Engineer: The target is a bacterial BFN domain-containing protein: MDSAKQQNEPSELVALTVKQVLDDGNTDTRIVVLKNDDASVTLPIWVGSAEGNAIRLAMERVVTPRPMSHDLIRSFADHLGVRIERVVITDVKGSTYYASVAFASKGVHRTLDARPSDAIALALRADCPIYATQDVLNRRTAVHLDAWINKIDTKNIEPQQA

The starting minibinder is: MSFKEEIKRLLERTLKLVERSPKNPKVQRAADIAFYLLSLLINQIDDEEEKEKVRRKLREKKEEAERLINQ

Predicted structure:
Amino acid sequence: MDSAKQQNEPSELVALTVKQVLDDGNTDTRIVVLKNDDASVTLPIWVGSAEGNAIRLAMERVVTPRPMSHDLIRSFADHLGVRIERVVITDVKGSTYYASVAFASKGVHRTLDARPSDAIALALRADCPIYATQDVLNRRTAVHLDAWINKIDTKNIEPQQA
Amino acid sequence: MSFKEEIKRLLERTLKLVERSPKNPKVQRAADIAFYLLSLLINQIDDEEEKEKVRRKLREKKEEAERLINQ
């Protein structure tokens, strides 16, 4: 999909890689840390534990005994002659990031809306590039980190001792 | 609040998290992660002099947190 033609003036794409998936040991969340080549740009994304695990397994090239959902999606695309070309983190609204999966079939290029966690998991399995728009990178804040620290301060110290 | 000021505030909040429960292993891990993520976000500060000032503050707060953990 050419997002520039449908919304606003095109924002430049910044190539990112998954640096790591952090497990805080305290919550049902994982932190997917994306960076550019020289680490001048970092984009941490908070995802659920299952979503983070799917990304970590793909990073580590783990072959599971049973296909995970993203493995099945990739196999479906392969069998139908669909090439996953790239994923783009396209927008942030409040604390929610949005992503798209760009693919091609029989010379036709299309996009699908996806959660960032699913888009990243597919990109790693398809070995395709991951991008974010410059607009997303300009609008990111430390608000998610702030909220996460607050959750640990108030909830993990006291209520999670059970 | 500017991005730089958000980072400085979160450095202080991370230290206060440790101050309240310095021997809790879950707090220790969370503080390690927070300081690490903040160190990565500091790289995005454009002004090199300001970036280095914030790095010094991070080191100061991290060292103080380590002292509390080891007391």

Every structure and binding outcome here is computed, not measured.

Gain, loss or no change from V27F in the binder?

Analyst: No change is predicted. V27, on helix 2, has no steady target contact. Phenylalanine reaches target I152 and I157 without evident benefit, so the starting design remains our reference.

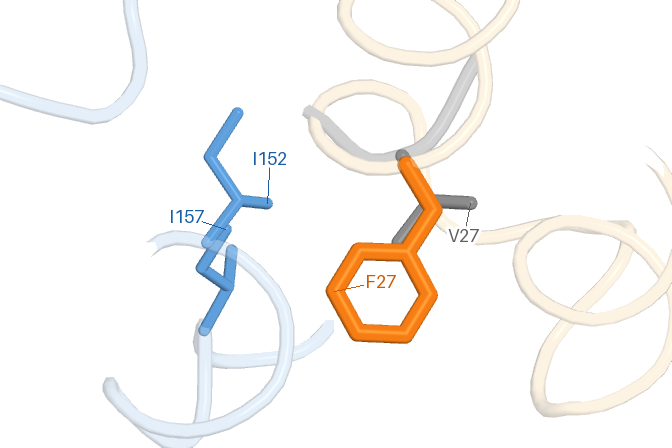
V27F beside target I152 and I157, with the old side chain gray, the new one orange and target residues blue. Only one of the repeated predictions is pictured each time, with dashes for its possible hydrogen bonds; the discussion ignores those that don't recur across predictions.

Engineer: Should S21E with A34Y be considered a gain-of-binding mutant?

Analyst: No, it loses predicted binding. Loop residue 21 stops grazing target I157. Y34 spreads from target I149 onto L145, W148 and I152, but binder L17, A30 and L37 lose contacts. Crowding is plausible, though neither substitution is isolated.

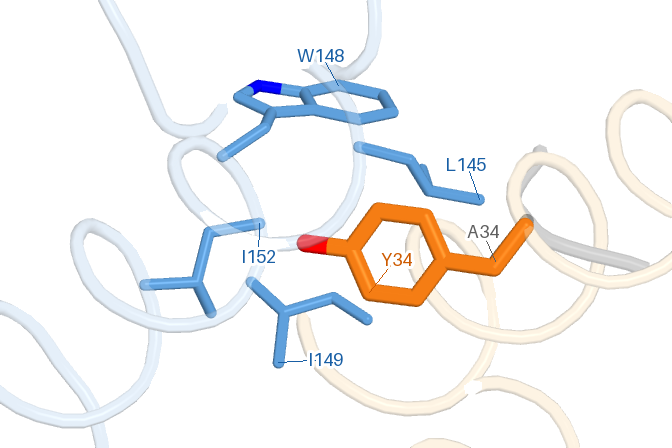
A34Y with target L145, W148, I149 and I152.

Engineer: Say what A30V with Q44D does to the interaction.

Analyst: Nothing notable; the modelled interaction holds. Valine rests on target W148 and I152 as alanine does. D44 keeps the hydrogen bond to target T42's backbone and trades glutamine's contacts with target R140 for a salt bridge. Neither is kept.

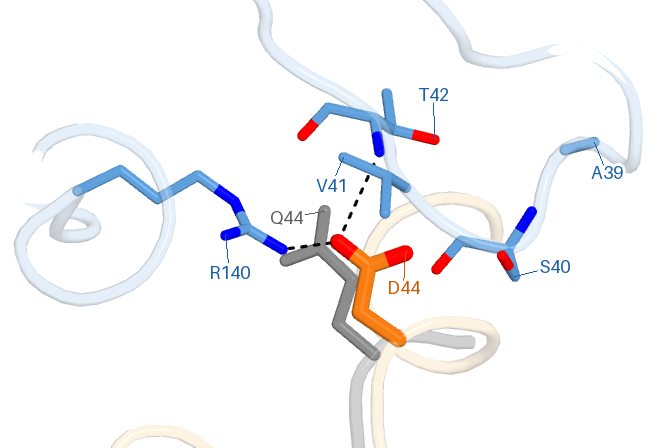
Q44D with target V41, T42 and R140.

Engineer: Gain, loss or no change from R13K with R20K?

Analyst: A predicted gain, and this becomes the reference. On helix 1, K13 retains the salt bridge to target D146 and now hydrogen-bonds to N150. K20 retains its bridge to target D153 and adds packing there. The shorter cations may fit this acidic helix better, but neither earns separate credit.

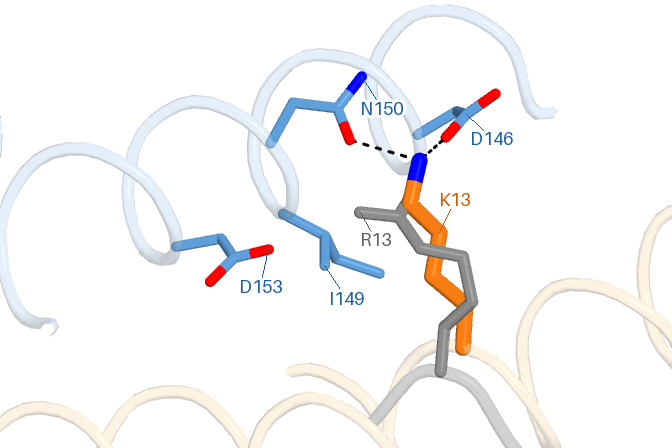
R13K with target D146, I149 and N150.

Engineer: Does A34T count as a gain-of-binding mutant?

Analyst: No, it is expected to lose binding. A34 only brushes target W148 and I149, whereas threonine presses against L145 and I149. As with tyrosine, added contact accompanies a loss, suggesting little spare room here.

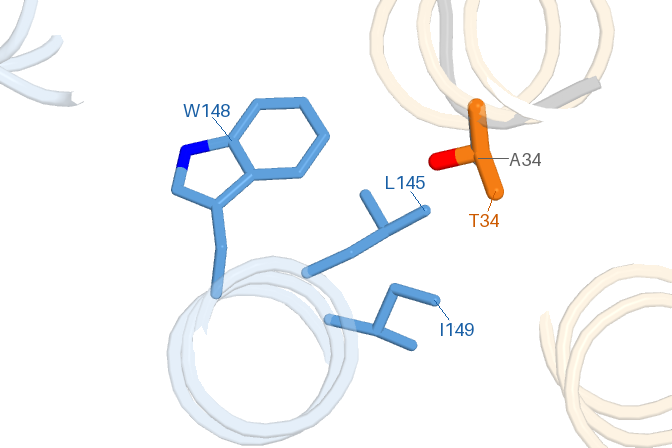
A34T with target L145, W148 and I149.

Engineer: What do F3M, K13R and L41F together do to the interaction?

Analyst: They loosen it in the prediction. M3 makes less contact with target R140, and R13 lacks lysine's bonds to target D146 and N150. F41 settles against target P44, which apparently cannot compensate. Their individual effects are unresolved.

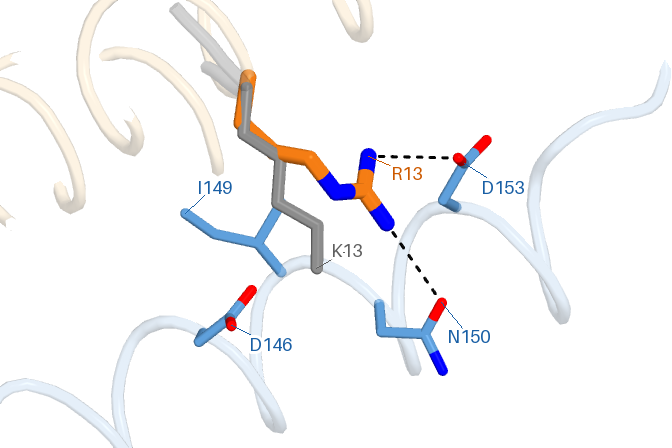
K13R with target D146, I149 and N150.

Engineer: Gain, loss or no change from F3Y, L10I and S21R?

Analyst: A computed gain, so all three enter the reference. Y3 covers target T141 as well as R140, I10 keeps leucine's place against target A142, L145 and D146, and R21 leans on target I157. Binder E6 gains a hydrogen bond to target V143's backbone, and binder D46 pairs with target R140, although some packing is lost elsewhere. Any of the three could be responsible.

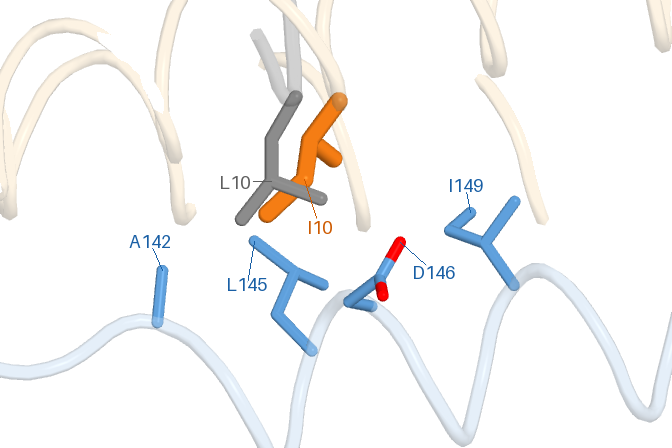
L10I with target A142, L145 and D146.

Engineer: Should E6M be considered a gain-of-binding mutant?

Analyst: No, predicted binding falls. E6 hydrogen-bonds to target T141 and the backbone of A142 and V143, where a helix begins. A carboxylate suits the exposed amides typical of such a site, and methionine's packing probably cannot replace those bonds.

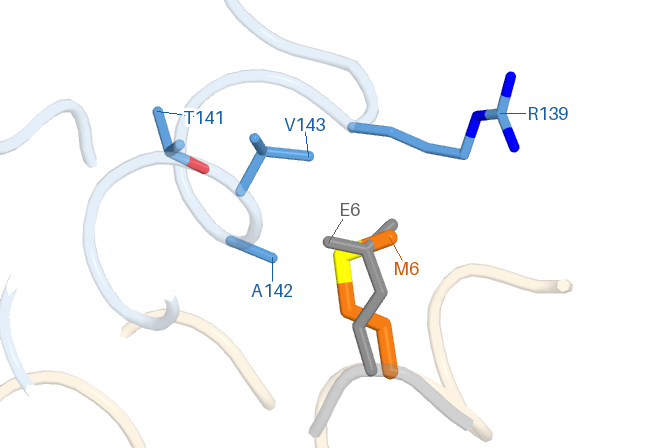
E6M with target T141, A142 and V143.

Engineer: Say what Y3E does to the interaction.

Analyst: It greatly loosens the modelled interaction. Tyrosine lies against target R140 and T141, which glutamate hardly reaches, despite a charge complementary to arginine. Binder E6 also loses its bonds to target T141 and A142, so the ring may support that network.

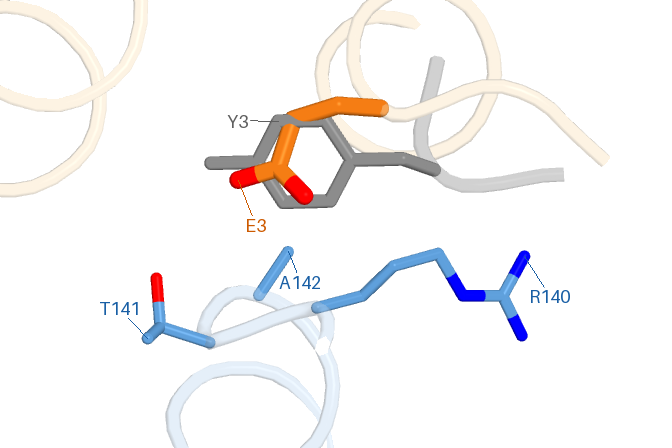
Y3E with target R140, T141 and A142.

Engineer: Gain, loss or no change from R21Y with A30E?

Analyst: A large predicted loss. Y21 stays on target I157 and adds a hydrogen bond to its backbone. E30 puts a negative charge against hydrophobic target W148 and I152, close to acidic D24. That looks the likelier cause, though it is not tested alone.

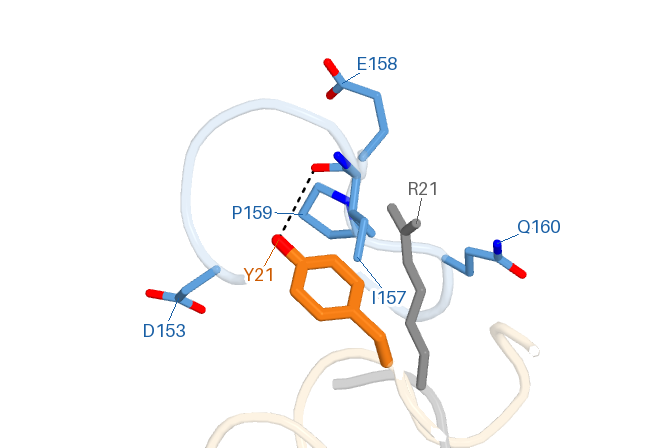
R21Y with target I157, E158 and P159.

Engineer: Is R21K a gain-of-binding mutant?

Analyst: No, it is predicted to be neutral, and R21 stays. Lysine only skims target N156 and I157, so arginine's closer packing on I157 seems dispensable.

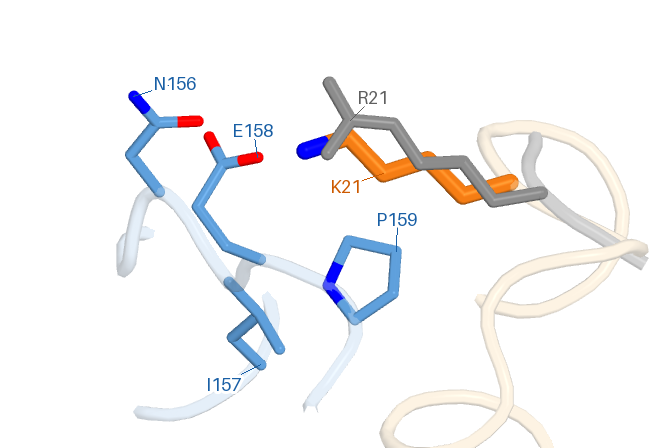
R21K with target N156 and I157.

Engineer: What does L37V do to the interaction?

Analyst: Nothing notable; it is expected to hold. Valine keeps target W46 and L145 but no longer reaches L22 and I31. New contacts from binder L40 and L41 may compensate. The reference keeps leucine.

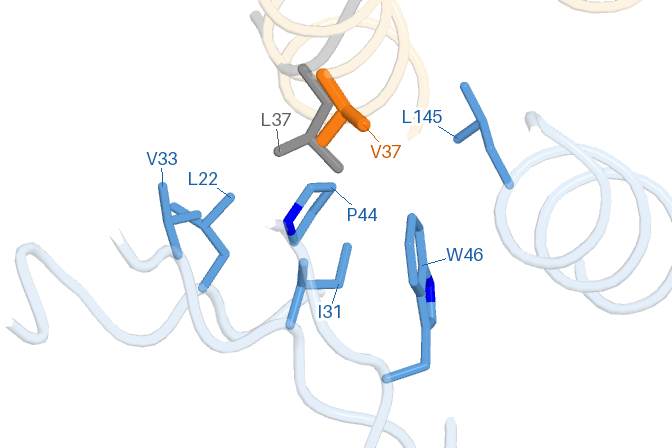
L37V with target L22, I31, W46 and L145.

Engineer: Gain, loss or no change from Q44M?

Analyst: No computed change, so Q44 stays. Methionine gives up the hydrogen bond to target T42 but lies along V41, T42 and R140, bonding to R140 through its own backbone. This position appears to accept varied chemistry.

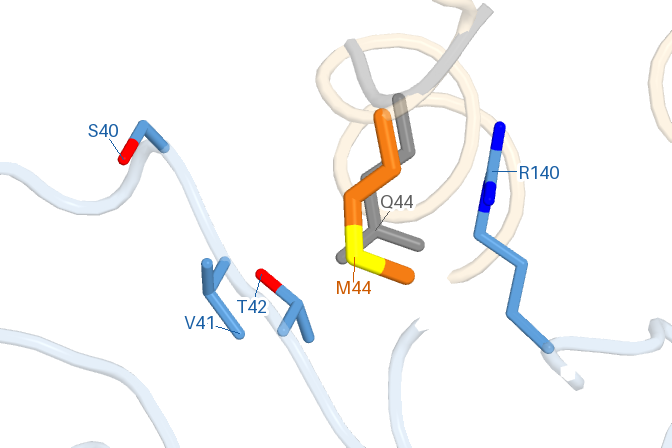
Q44M with target V41, T42 and R140.

Engineer: Should K13M, L17E and R21P together be considered a gain-of-binding mutant?

Analyst: No, predicted binding drops sharply. The mutant cannot be placed reliably on the target, so its contacts are unknown. In the reference, K13 bonds to target D146 and N150, L17 meets target I152 and D153, and R21 meets target I157. Removing positive charges and adding a negative one beside an acidic helix could plausibly disrupt docking.

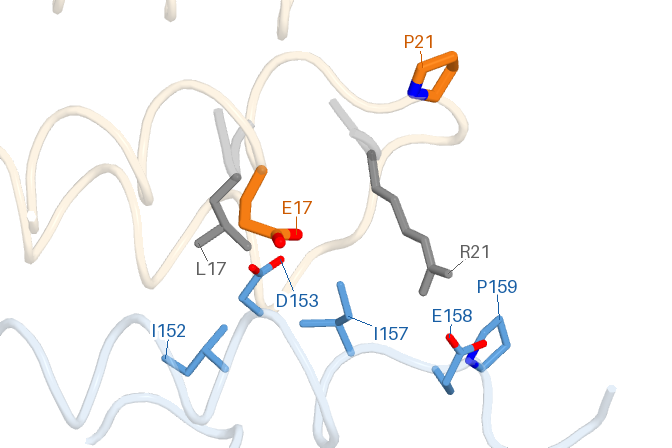
R21P and L17E laid onto the reference pose, with target I152, D153 and I157.

Engineer: Say what D46Y does to the interaction.

Analyst: It loosens the predicted interaction. The binder's loop aspartate forms a salt bridge with target R140, while tyrosine finds no lasting partner. Losing that charge pair is the likely cost.

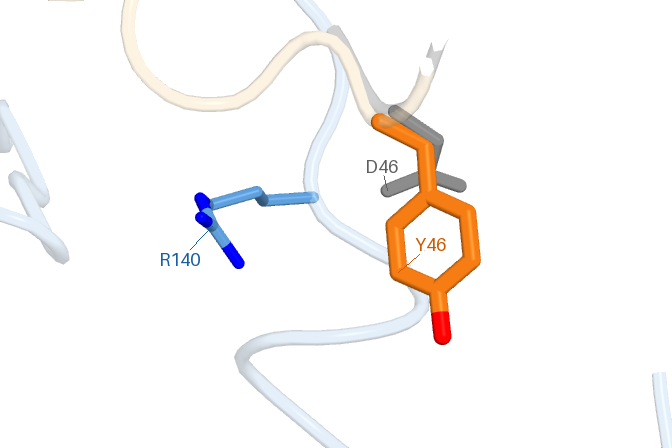
D46Y with target R140.

Engineer: Gain, loss or no change from Y3Q, T14M and Y36H?

Analyst: A large modelled loss. M14 gains packing on target I149, and H36 preserves the hydrogen bond to target Q20. Q3, however, leaves target R140 and T141, and binder E6 loses its bond to T141. The resemblance to Y3E points toward the missing ring, without clearing the other substitutions.

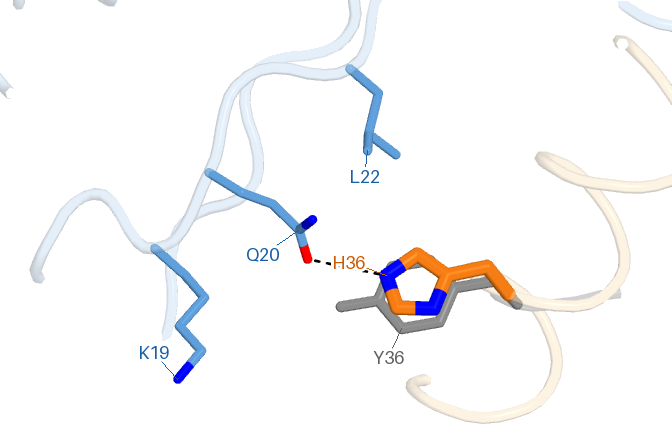
Y36H with target Q20 and L22.

Engineer: Does L17I count as a gain-of-binding mutant?

Analyst: No, it loses computed binding. Isoleucine keeps target D153 but lets go of I152, and the distant bridge from binder D46 to target R140 disappears. The side chains are equal in size, so shape probably matters here.

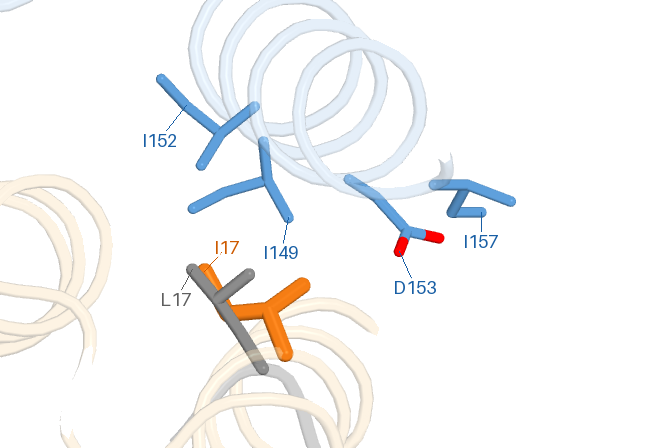
L17I with target I152 and D153.

Engineer: Say what L40A does to the interaction.

Analyst: It tightens the predicted interaction and joins the reference. Both side chains touch target T42. Elsewhere, binder K13 regains target I149 while binder L37 loses target L22. These contacts do not clearly explain the gain.

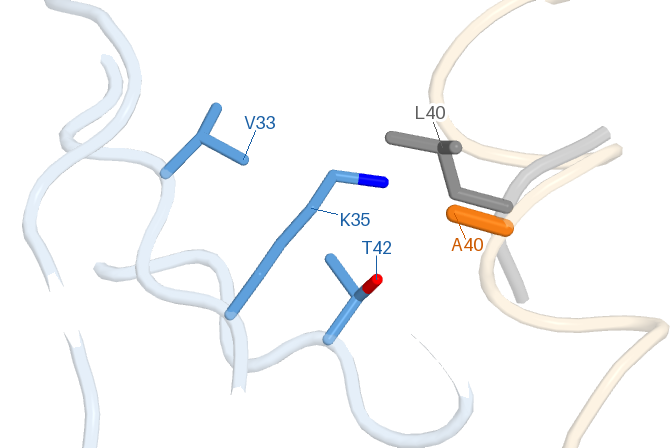
L40A with target V33, K35 and T42.

Engineer: Which design comes out best overall?

Analyst: The one carrying F3Y, L10I, R13K, R20K, S21R and L40A. It is predicted to bind far better than the start, with a confidently modelled interface.

Its sequence is: MSYKEEIKRILEKTLKLVEKRPKNPKVQRAADIAFYLLSALINQIDDEEEKEKVRRKLREKKEEAERLINQ

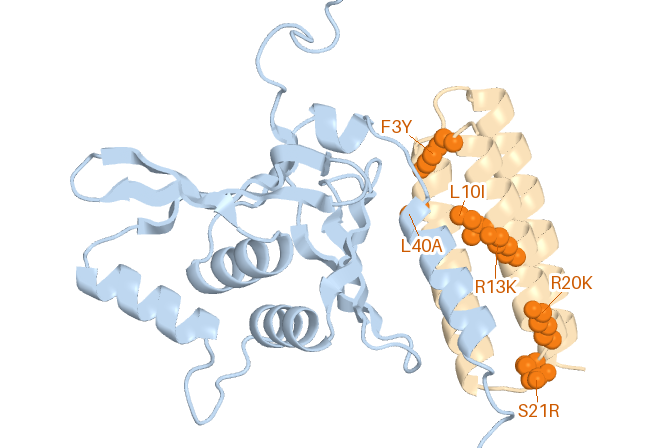
The final complex, with the target pale blue, the binder pale orange and side chains that differ from the start as orange spheres.

Engineer: What does this target want from a binder?

Analyst: Around target R140 to V143, the predictions favor an aromatic ring at binder position 3, a hydrogen-bonding glutamate at 6 and a salt-bridging aspartate at 46. Along the adjoining target helix, they favor lysines at binder 13 and 20, facing target D146 and D153, with an aliphatic residue at binder 10 and leucine at 17.

On binder helix 2, I33, Y36 and L37 cover a largely hydrophobic surface that includes target L22, I31, W46, L145 and W148. Alanine is favored at binder 34 and 40, and a small nonpolar residue at 30. Binder positions 21, 27, 37 and 44 allow some variation.

The predictions argue against losing the ring at binder 3, removing the acids at 6 or 46, and enlarging 34. Less directly, they disfavor negative charge at 17 or 30, near the target's own acids. Extra contact alone is no assurance of better predicted binding.